Tuning a nanobody against the ribonuclease VapC

A tryptophan sits in a largely helical patch of the bacterial ribonuclease VapC, with nonpolar side chains and a glutamine beside it and acidic residues around them. This patch is the site for the nanobody below. Every structure and every verdict on binding here comes from computation, with no experimental measurement behind it.

Target sequence: MFLLDTNIVSELRKIRPHGAVVAWIESVADADLHLSAVTLGEIQAGIEITRDQDVIKAVEIEVWADQASATYNVLPMDASTFRVWAKLMHRQSNTVYEDAMIAATAIVHKLTVVTRNTRDFERFNVPLFNPFGD

Starting nanobody: EVQLVESGGGLVQPGGSLRLSCAASGRMIWLLQAGWFRQAPGKGRELVASIIGLGRYIYYPDSVEGRFTISRDNAKRMVYLQMNSLRAEDTAVYYCAASRRIVSGGEYDYWGQGTQVTVSS

Folding the sequences together gives this model.
């Protein structure tokens, strides 16, 4: 059971996504793939920045986000998840807020975080997987 | 990379209906736009339906509007074309196409091999 980080989502939207990432995600059933509500929020923030520069590209990302929300298991953060998040954030910089929210979601739902940036998640002691292989 | 395979073509009488199916070899979440094109003998390939996303934008030319309906089902990896009130001029090879980007005209990334639709008595 997997929770996709934003960098995996961004890779899969590319014209030529990394072959190892594509091969891995095609080997996993849709029912085993999850997205955090935080990841969708991060995507929307990027859409708004992109819209200032390239309206068509912003629409493309929105279309993809709608499809992902309909296809994958989107997990909200409830009160218990925010309490886990607060424990993870103890003595951490606010620069890791979103990563800690993803980690808290993974802890509550017993998921493996799928990310290229495994170093950024090591502090949260959650199961990690890097489909890039680096 | 993505393979598209059409099915459901055949012979049908004028006024009849036919449903074309297009099976995709990969996840459709990465395909932002799908479309159906047709090509009659001696004519150019023409767009008959286009769908962006899960139906955020849908386009039909006047020649088929009200008669044809495009849809997609990402879970089943399918794109459909429901064709109603068929006419002899709808006789053509029908092609499924899809793209990772939003495109104009015939600039789709992936194309099927086509399926024959013949409307005749």

Residues are numbered sequentially along each chain, not by an antibody scheme, and the target's tryptophan is Trp64. Each step makes one replacement in the template, meaning the best design so far.

What does L54V do in the binder's CDR2? It gives a poorer predicted binder, so leucine stays. Leu54 rests against the target's Gln67, and valine does too. The contacts therefore leave the result unexplained, though the shorter valine, which branches next to the backbone, may cover the glutamine less well.

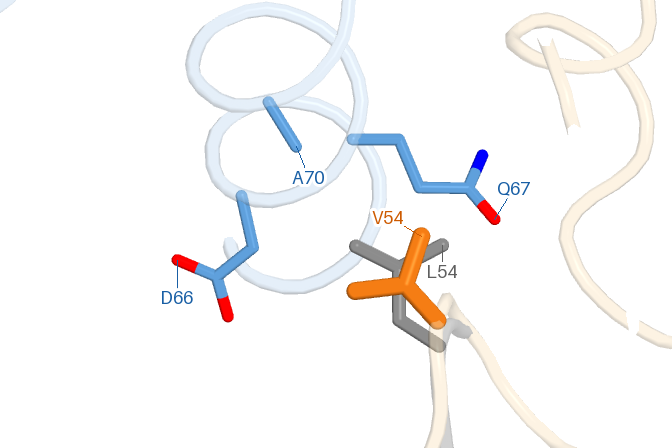
L54V beside the target's Asp66, Gln67 and Ala70, with the old side chain in gray, the new one in orange and target residues in blue. Each close-up shows one of several predicted models, with close polar atoms joined by dashes; a bond that most other predictions lack is treated as absent in the text.

How does the charge reversal R100D fare in CDR3? The calculation disfavors it, and it is dropped. The binder's Arg100 only grazes the target's Leu12, Lys14, Ile15 and Pro17. Aspartate makes no lasting contact, and the binder's Ile29 also loses its packing against the target's Trp64. An added negative charge may be a poor match for so acidic a site.

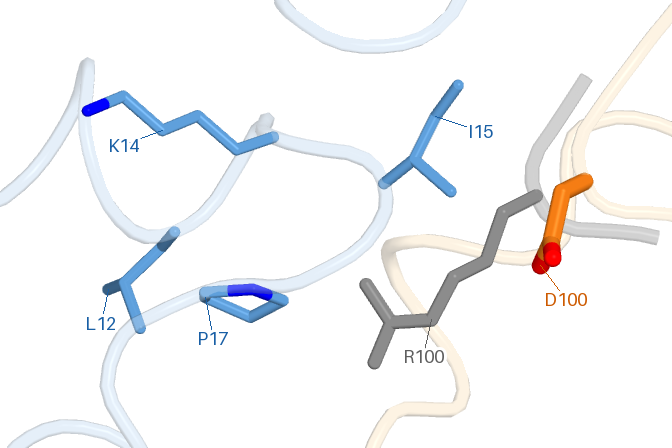
R100D with the target's Leu12, Lys14, Ile15 and Pro17.

What follows from R27Y in CDR1? This design is a better predicted binder and becomes the template. The binder's Arg27 forms salt bridges with the target's Glu26 and Asp30 and hydrogen bonds to the backbone of Ile25 and Val28. Tyrosine trades these for a hydrogen bond to the target's Tyr72. The contacts alone do not explain the gain. Perhaps the arginine's bonds are worth less than they appear, since fixing a flexible, charged side chain and stripping away its water both cost energy.

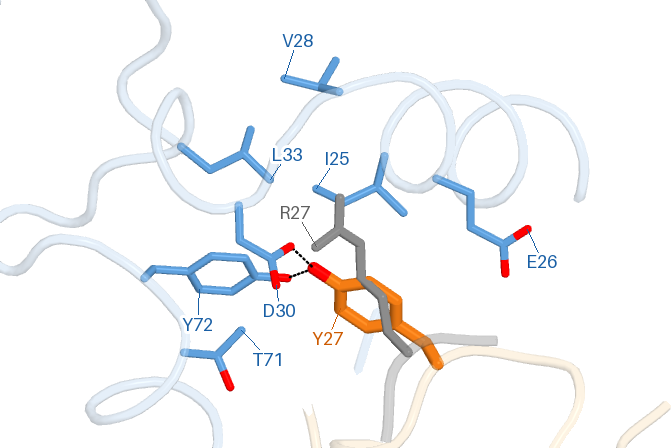
R27Y among target residues including Ile25, Glu26, Asp30 and Tyr72.

What happens with G53Q in CDR2? The result is a far poorer predicted binder, and glycine is kept. The binder's Gly53 lightly brushes the target's Val63 and Gln67. With glutamine there, the nanobody cannot be placed reliably on the target, so there are no new contacts to read. The loop may pass too close to the helix to admit a side chain.

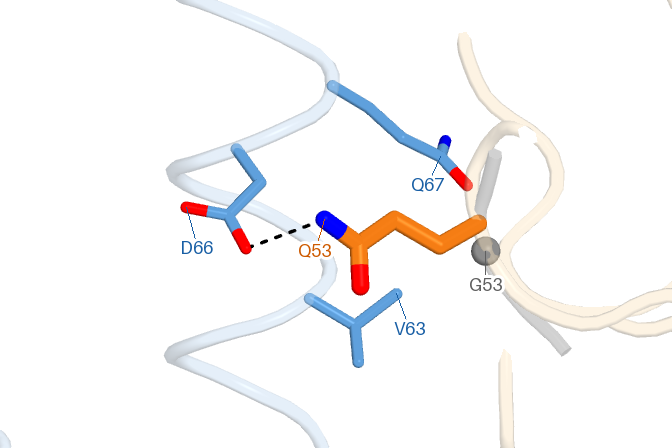
G53Q near the target's Val63, Asp66 and Gln67.

How does Y27K, which returns a positive charge to CDR1, compare? The calculation rates it about equal, so the template keeps Tyr27. Lysine gives up the hydrogen bond to the target's Tyr72. It instead lies against the target's Ile25 and Glu26, bonds through its own backbone to Glu26, donates a hydrogen bond to the backbone of Val28 and pairs with Asp30. Quite different contacts can apparently be worth about the same, and positive charge alone is unlikely to be arginine's drawback here.

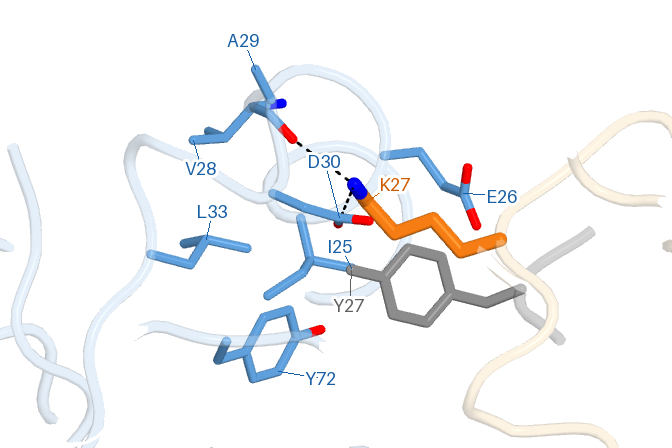
Y27K with target residues including Ile25, Glu26, Val28, Asp30 and Tyr72.

What is the effect of R56Q in CDR2? It is disfavored by the calculation, and arginine remains. The binder's Arg56 forms salt bridges with the target's Glu62 and Asp66, one helical turn apart, whereas neutral glutamine offers only a hydrogen bond to Asp66. Elsewhere, the binder's Tyr27 gains contact with the target's Ile25, while its Leu31 loses a backbone hydrogen bond to the target's Gln67. The lost charge pairing is the likeliest cost.

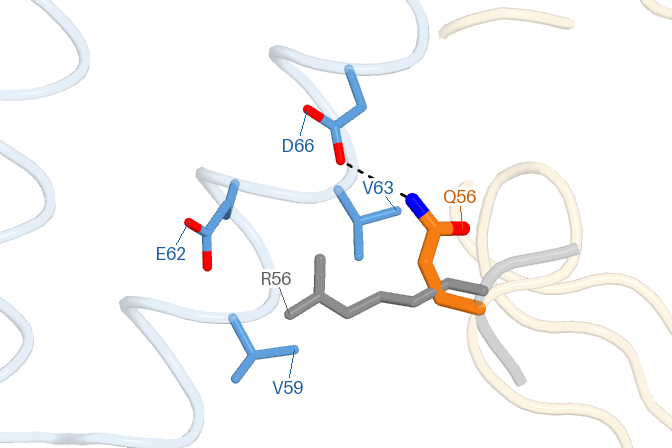
R56Q facing the target's Val59, Glu62, Val63 and Asp66.

Where does G53L leave the design? It is a much poorer predicted binder and is set aside. In place of glycine's light touch on the target's Val63 and Gln67, there is no dependable model of the complex. Leucine could in principle suit a valine neighbor, yet it fares like polar glutamine, which points toward size or backbone shape as the problem.

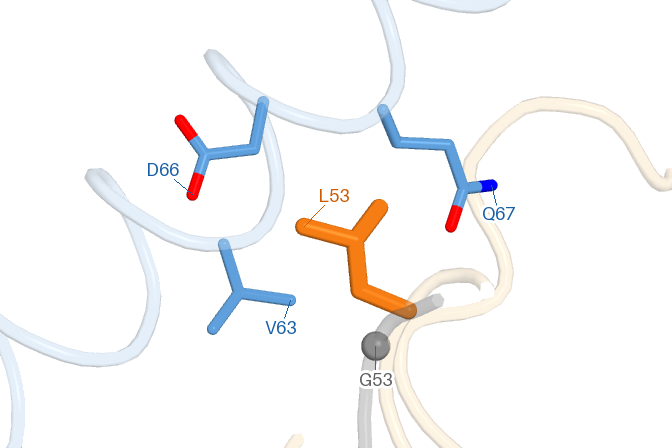
G53L alongside the target's Val63, Asp66 and Gln67.

What comes of V103P in CDR3? Predicted binding is poorer, so valine stays. Neither residue makes a stable contact with the target, and the interface offers no direct explanation. Proline restricts the backbone and lacks an amide hydrogen, so it might disturb the loop that presents the binder's Arg101 and Ile102 to the target's Glu60.

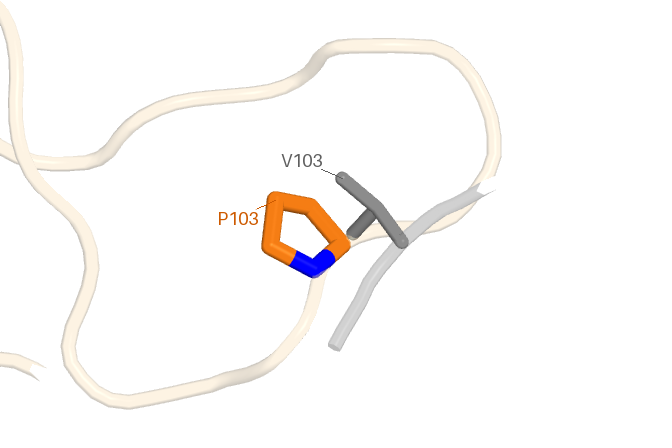
V103P, with no target residue near enough to be drawn.

How does the calculation treat I102L, next door in CDR3? It shows no clear preference, and Ile102 is retained. Both isomers lie against the target's Glu60 and hydrogen bond to it through the binder's backbone. Leucine also reaches the target's Val59, without evident benefit. The backbone bond, which either residue can supply, may matter more than where the side chain branches.

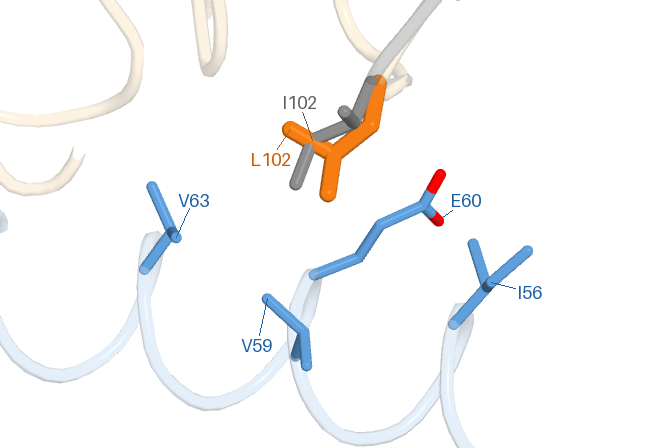
I102L with the target's Ile56, Val59, Glu60 and Val63.

What about the same exchange in CDR2, I52L? Predicted binding is essentially unchanged, as is the template. The binder's Ile52 sits against the target's Val63, and leucine takes up the same contact. This nonpolar spot seems to accept either shape.

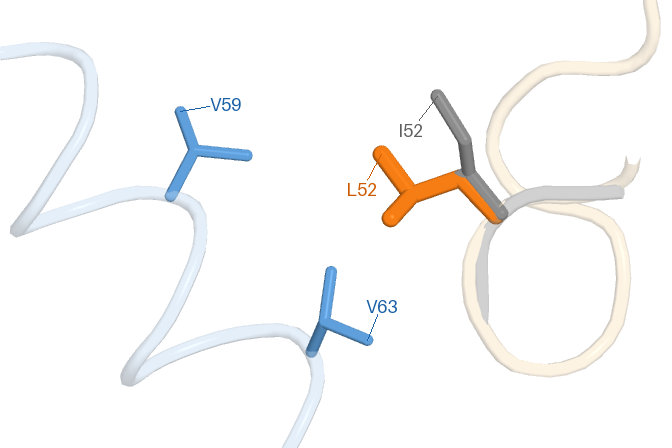
I52L next to the target's Val59 and Val63.

What does G26Y do at the start of CDR1? It makes a poorer predicted binder and is not carried forward. The binder's Gly26 hardly meets the target's Glu26, while tyrosine settles against it. However, the backbone hydrogen bond from the binder's Leu31 to the target's Gln67 disappears. The new contact may come at the price of a shift farther along the loop.

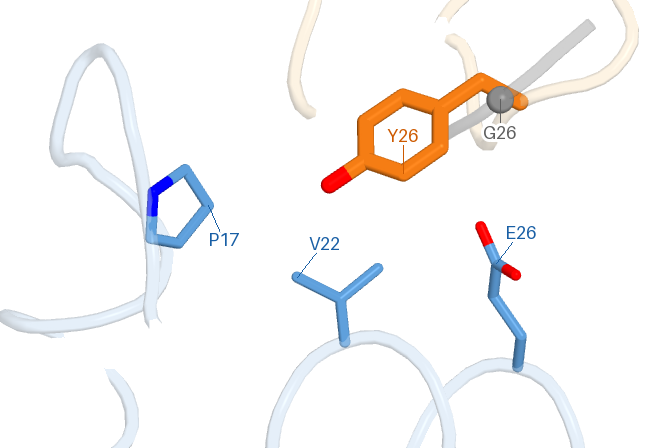
G26Y near the target's Pro17, Val22 and Glu26.

How does a smaller side chain, G26V, fare there? The calculation disfavors this one too, leaving glycine in place. Valine holds no consistent contact with the target, and the binder's Leu31 again loses its bond to the target's Gln67. Two unlike side chains sharing that loss suggests that CDR1 relies on the backbone freedom of glycine.

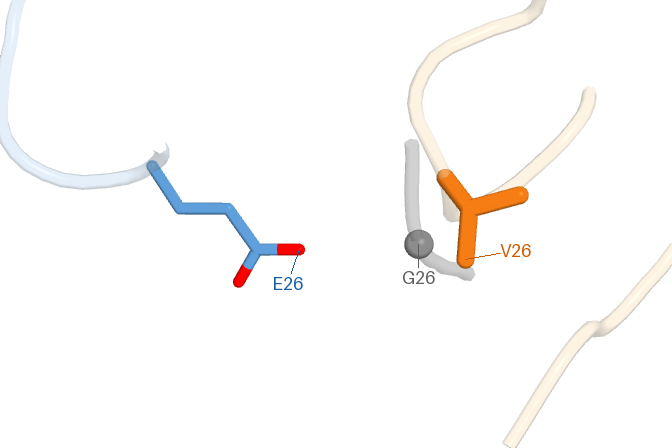
G26V with the target's Glu26.

What results from L32K in CDR1? It is strongly disfavored by the calculation and is discarded. The binder's Leu32 nestles against the target's Glu60, Val63 and Trp64. With lysine, the nanobody adopts a different pose, in which the new residue forms a salt bridge with the target's Asp30. Burying a charge against valine and tryptophan is probably too costly, even with Glu60 close by.

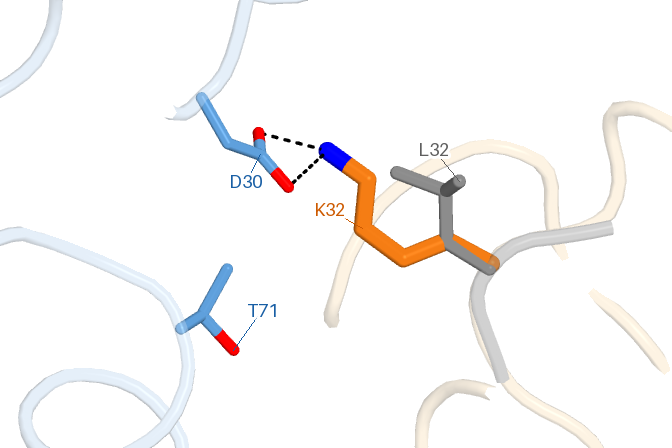
L32K with the target's Asp30 and Thr71, showing the old binder laid onto the new pose.

What changes with I102V in CDR3? The design is about as good a predicted binder as the template, which keeps isoleucine. Valine preserves both the packing and the backbone hydrogen bond with the target's Glu60, and the binder's Arg56 adds packing against the target's Glu62. With three aliphatic residues performing alike, exact shape seems unimportant at position 102.

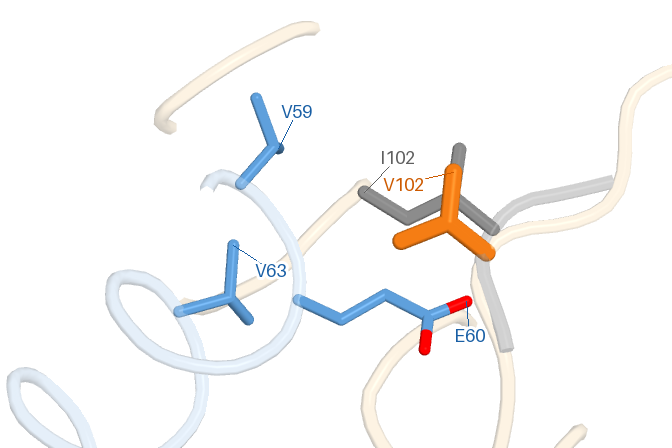
I102V beside the target's Val59, Glu60 and Val63.

How does L31Y in CDR1 turn out? It is neither favored nor disfavored by the calculation, so Leu31 stays. Leucine's backbone hydrogen bond to the target's Gln67 gives way to a glancing contact from tyrosine. This tempers the reading of the binder's position 26: the bond can go without a clear penalty, so its loss there may be more a symptom of an altered loop than the cause of the result.

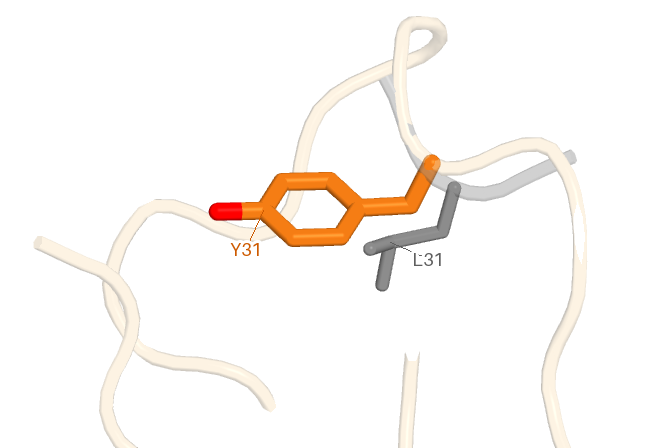
L31Y, with no target residue within drawing range.

What is the outcome of G53N in CDR2? It is a far poorer predicted binder, and Gly53 remains. Glycine's slight contact with the target's Val63 and Gln67 again gives way to an uncertain placement of the whole nanobody. Asparagine can often adopt backbone angles typical of glycine, so lack of room is a plausible reading of all three replacements here, although an effect on loop shape is not excluded.

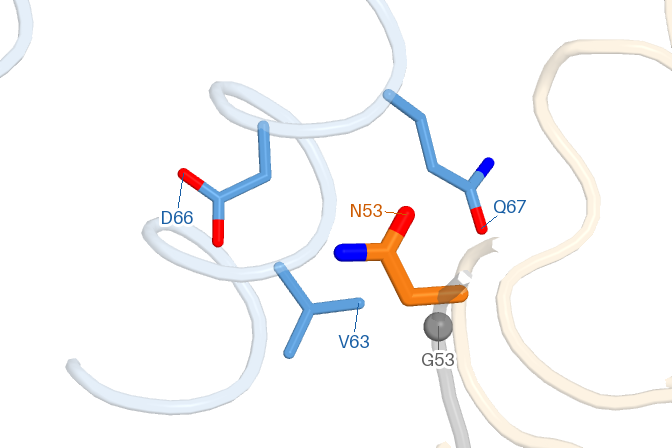
G53N by the target's Val63, Asp66 and Gln67.

What does W30G do in CDR1? The calculation favors it, and it becomes the template. Beforehand, the binder's Trp30 lies against the target's Leu12, Pro17 and Val22 and hydrogen bonds to the backbone of Leu12. Glycine merely skims the target's Trp64, but other residues gain. The binder's Tyr27 now rests on the target's Ile25 and hydrogen bonds to Trp64, and the framework's Arg77 forms a salt bridge with the target's Glu26. Tyr27 also engages Leu12 much as the tryptophan does in the previous template, which suggests that removing the bulky ring lets tyrosine move into its space. W30G is tried only with Tyr27 present, so its benefit may depend on that partner.

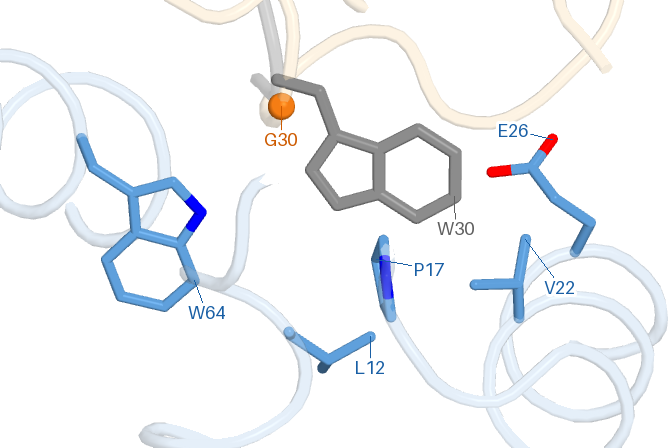
W30G among the target's Leu12, Pro17, Val22, Glu26 and Trp64.

The best design overall carries R27Y and W30G, and it is a far better predicted binder than the starting nanobody.

Final nanobody: EVQLVESGGGLVQPGGSLRLSCAASGYMIGLLQAGWFRQAPGKGRELVASIIGLGRYIYYPDSVEGRFTISRDNAKRMVYLQMNSLRAEDTAVYYCAASRRIVSGGEYDYWGQGTQVTVSS

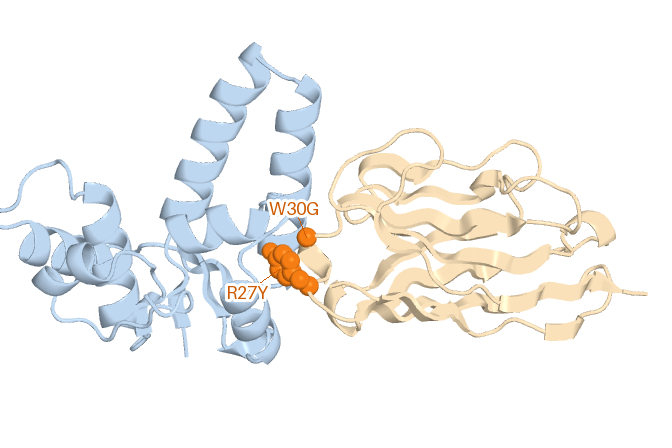
The whole final complex, with the target in pale blue, the binder in pale orange and the side chains that differ from the start as orange spheres.

What, then, does VapC want from a binder? Around the target's Trp64, the predictions favor a largely nonpolar CDR1. The binder's Leu32 covers the target's Glu60, Val63 and Trp64, and its Ile29, never varied, lies along the stretch from Trp64 to Tyr72. Tyrosine at binder position 27, paired with glycine at 30, reaches the target's Leu12, Ile25 and Trp64.

Along the same target helix, the predictions favor arginine at binder position 56 for the acidic Glu62 and Asp66, and leucine over valine at 54 against Gln67. Isoleucine or leucine serves at 52, and either of them or valine at 102. The binder's Arg77 and Arg101 add modelled salt bridges and its Arg72 a hydrogen bond, though none is tested by replacement.

On the binder, the calculation most strongly disfavors replacing Gly53 or putting lysine at 32. It also weighs against bulk at 26, aspartate in place of Arg100 and proline at 103. Overall, it favors nonpolar side chains at the center of the site, arginines facing most of the surrounding acids, and glycines where the loops appear to need room.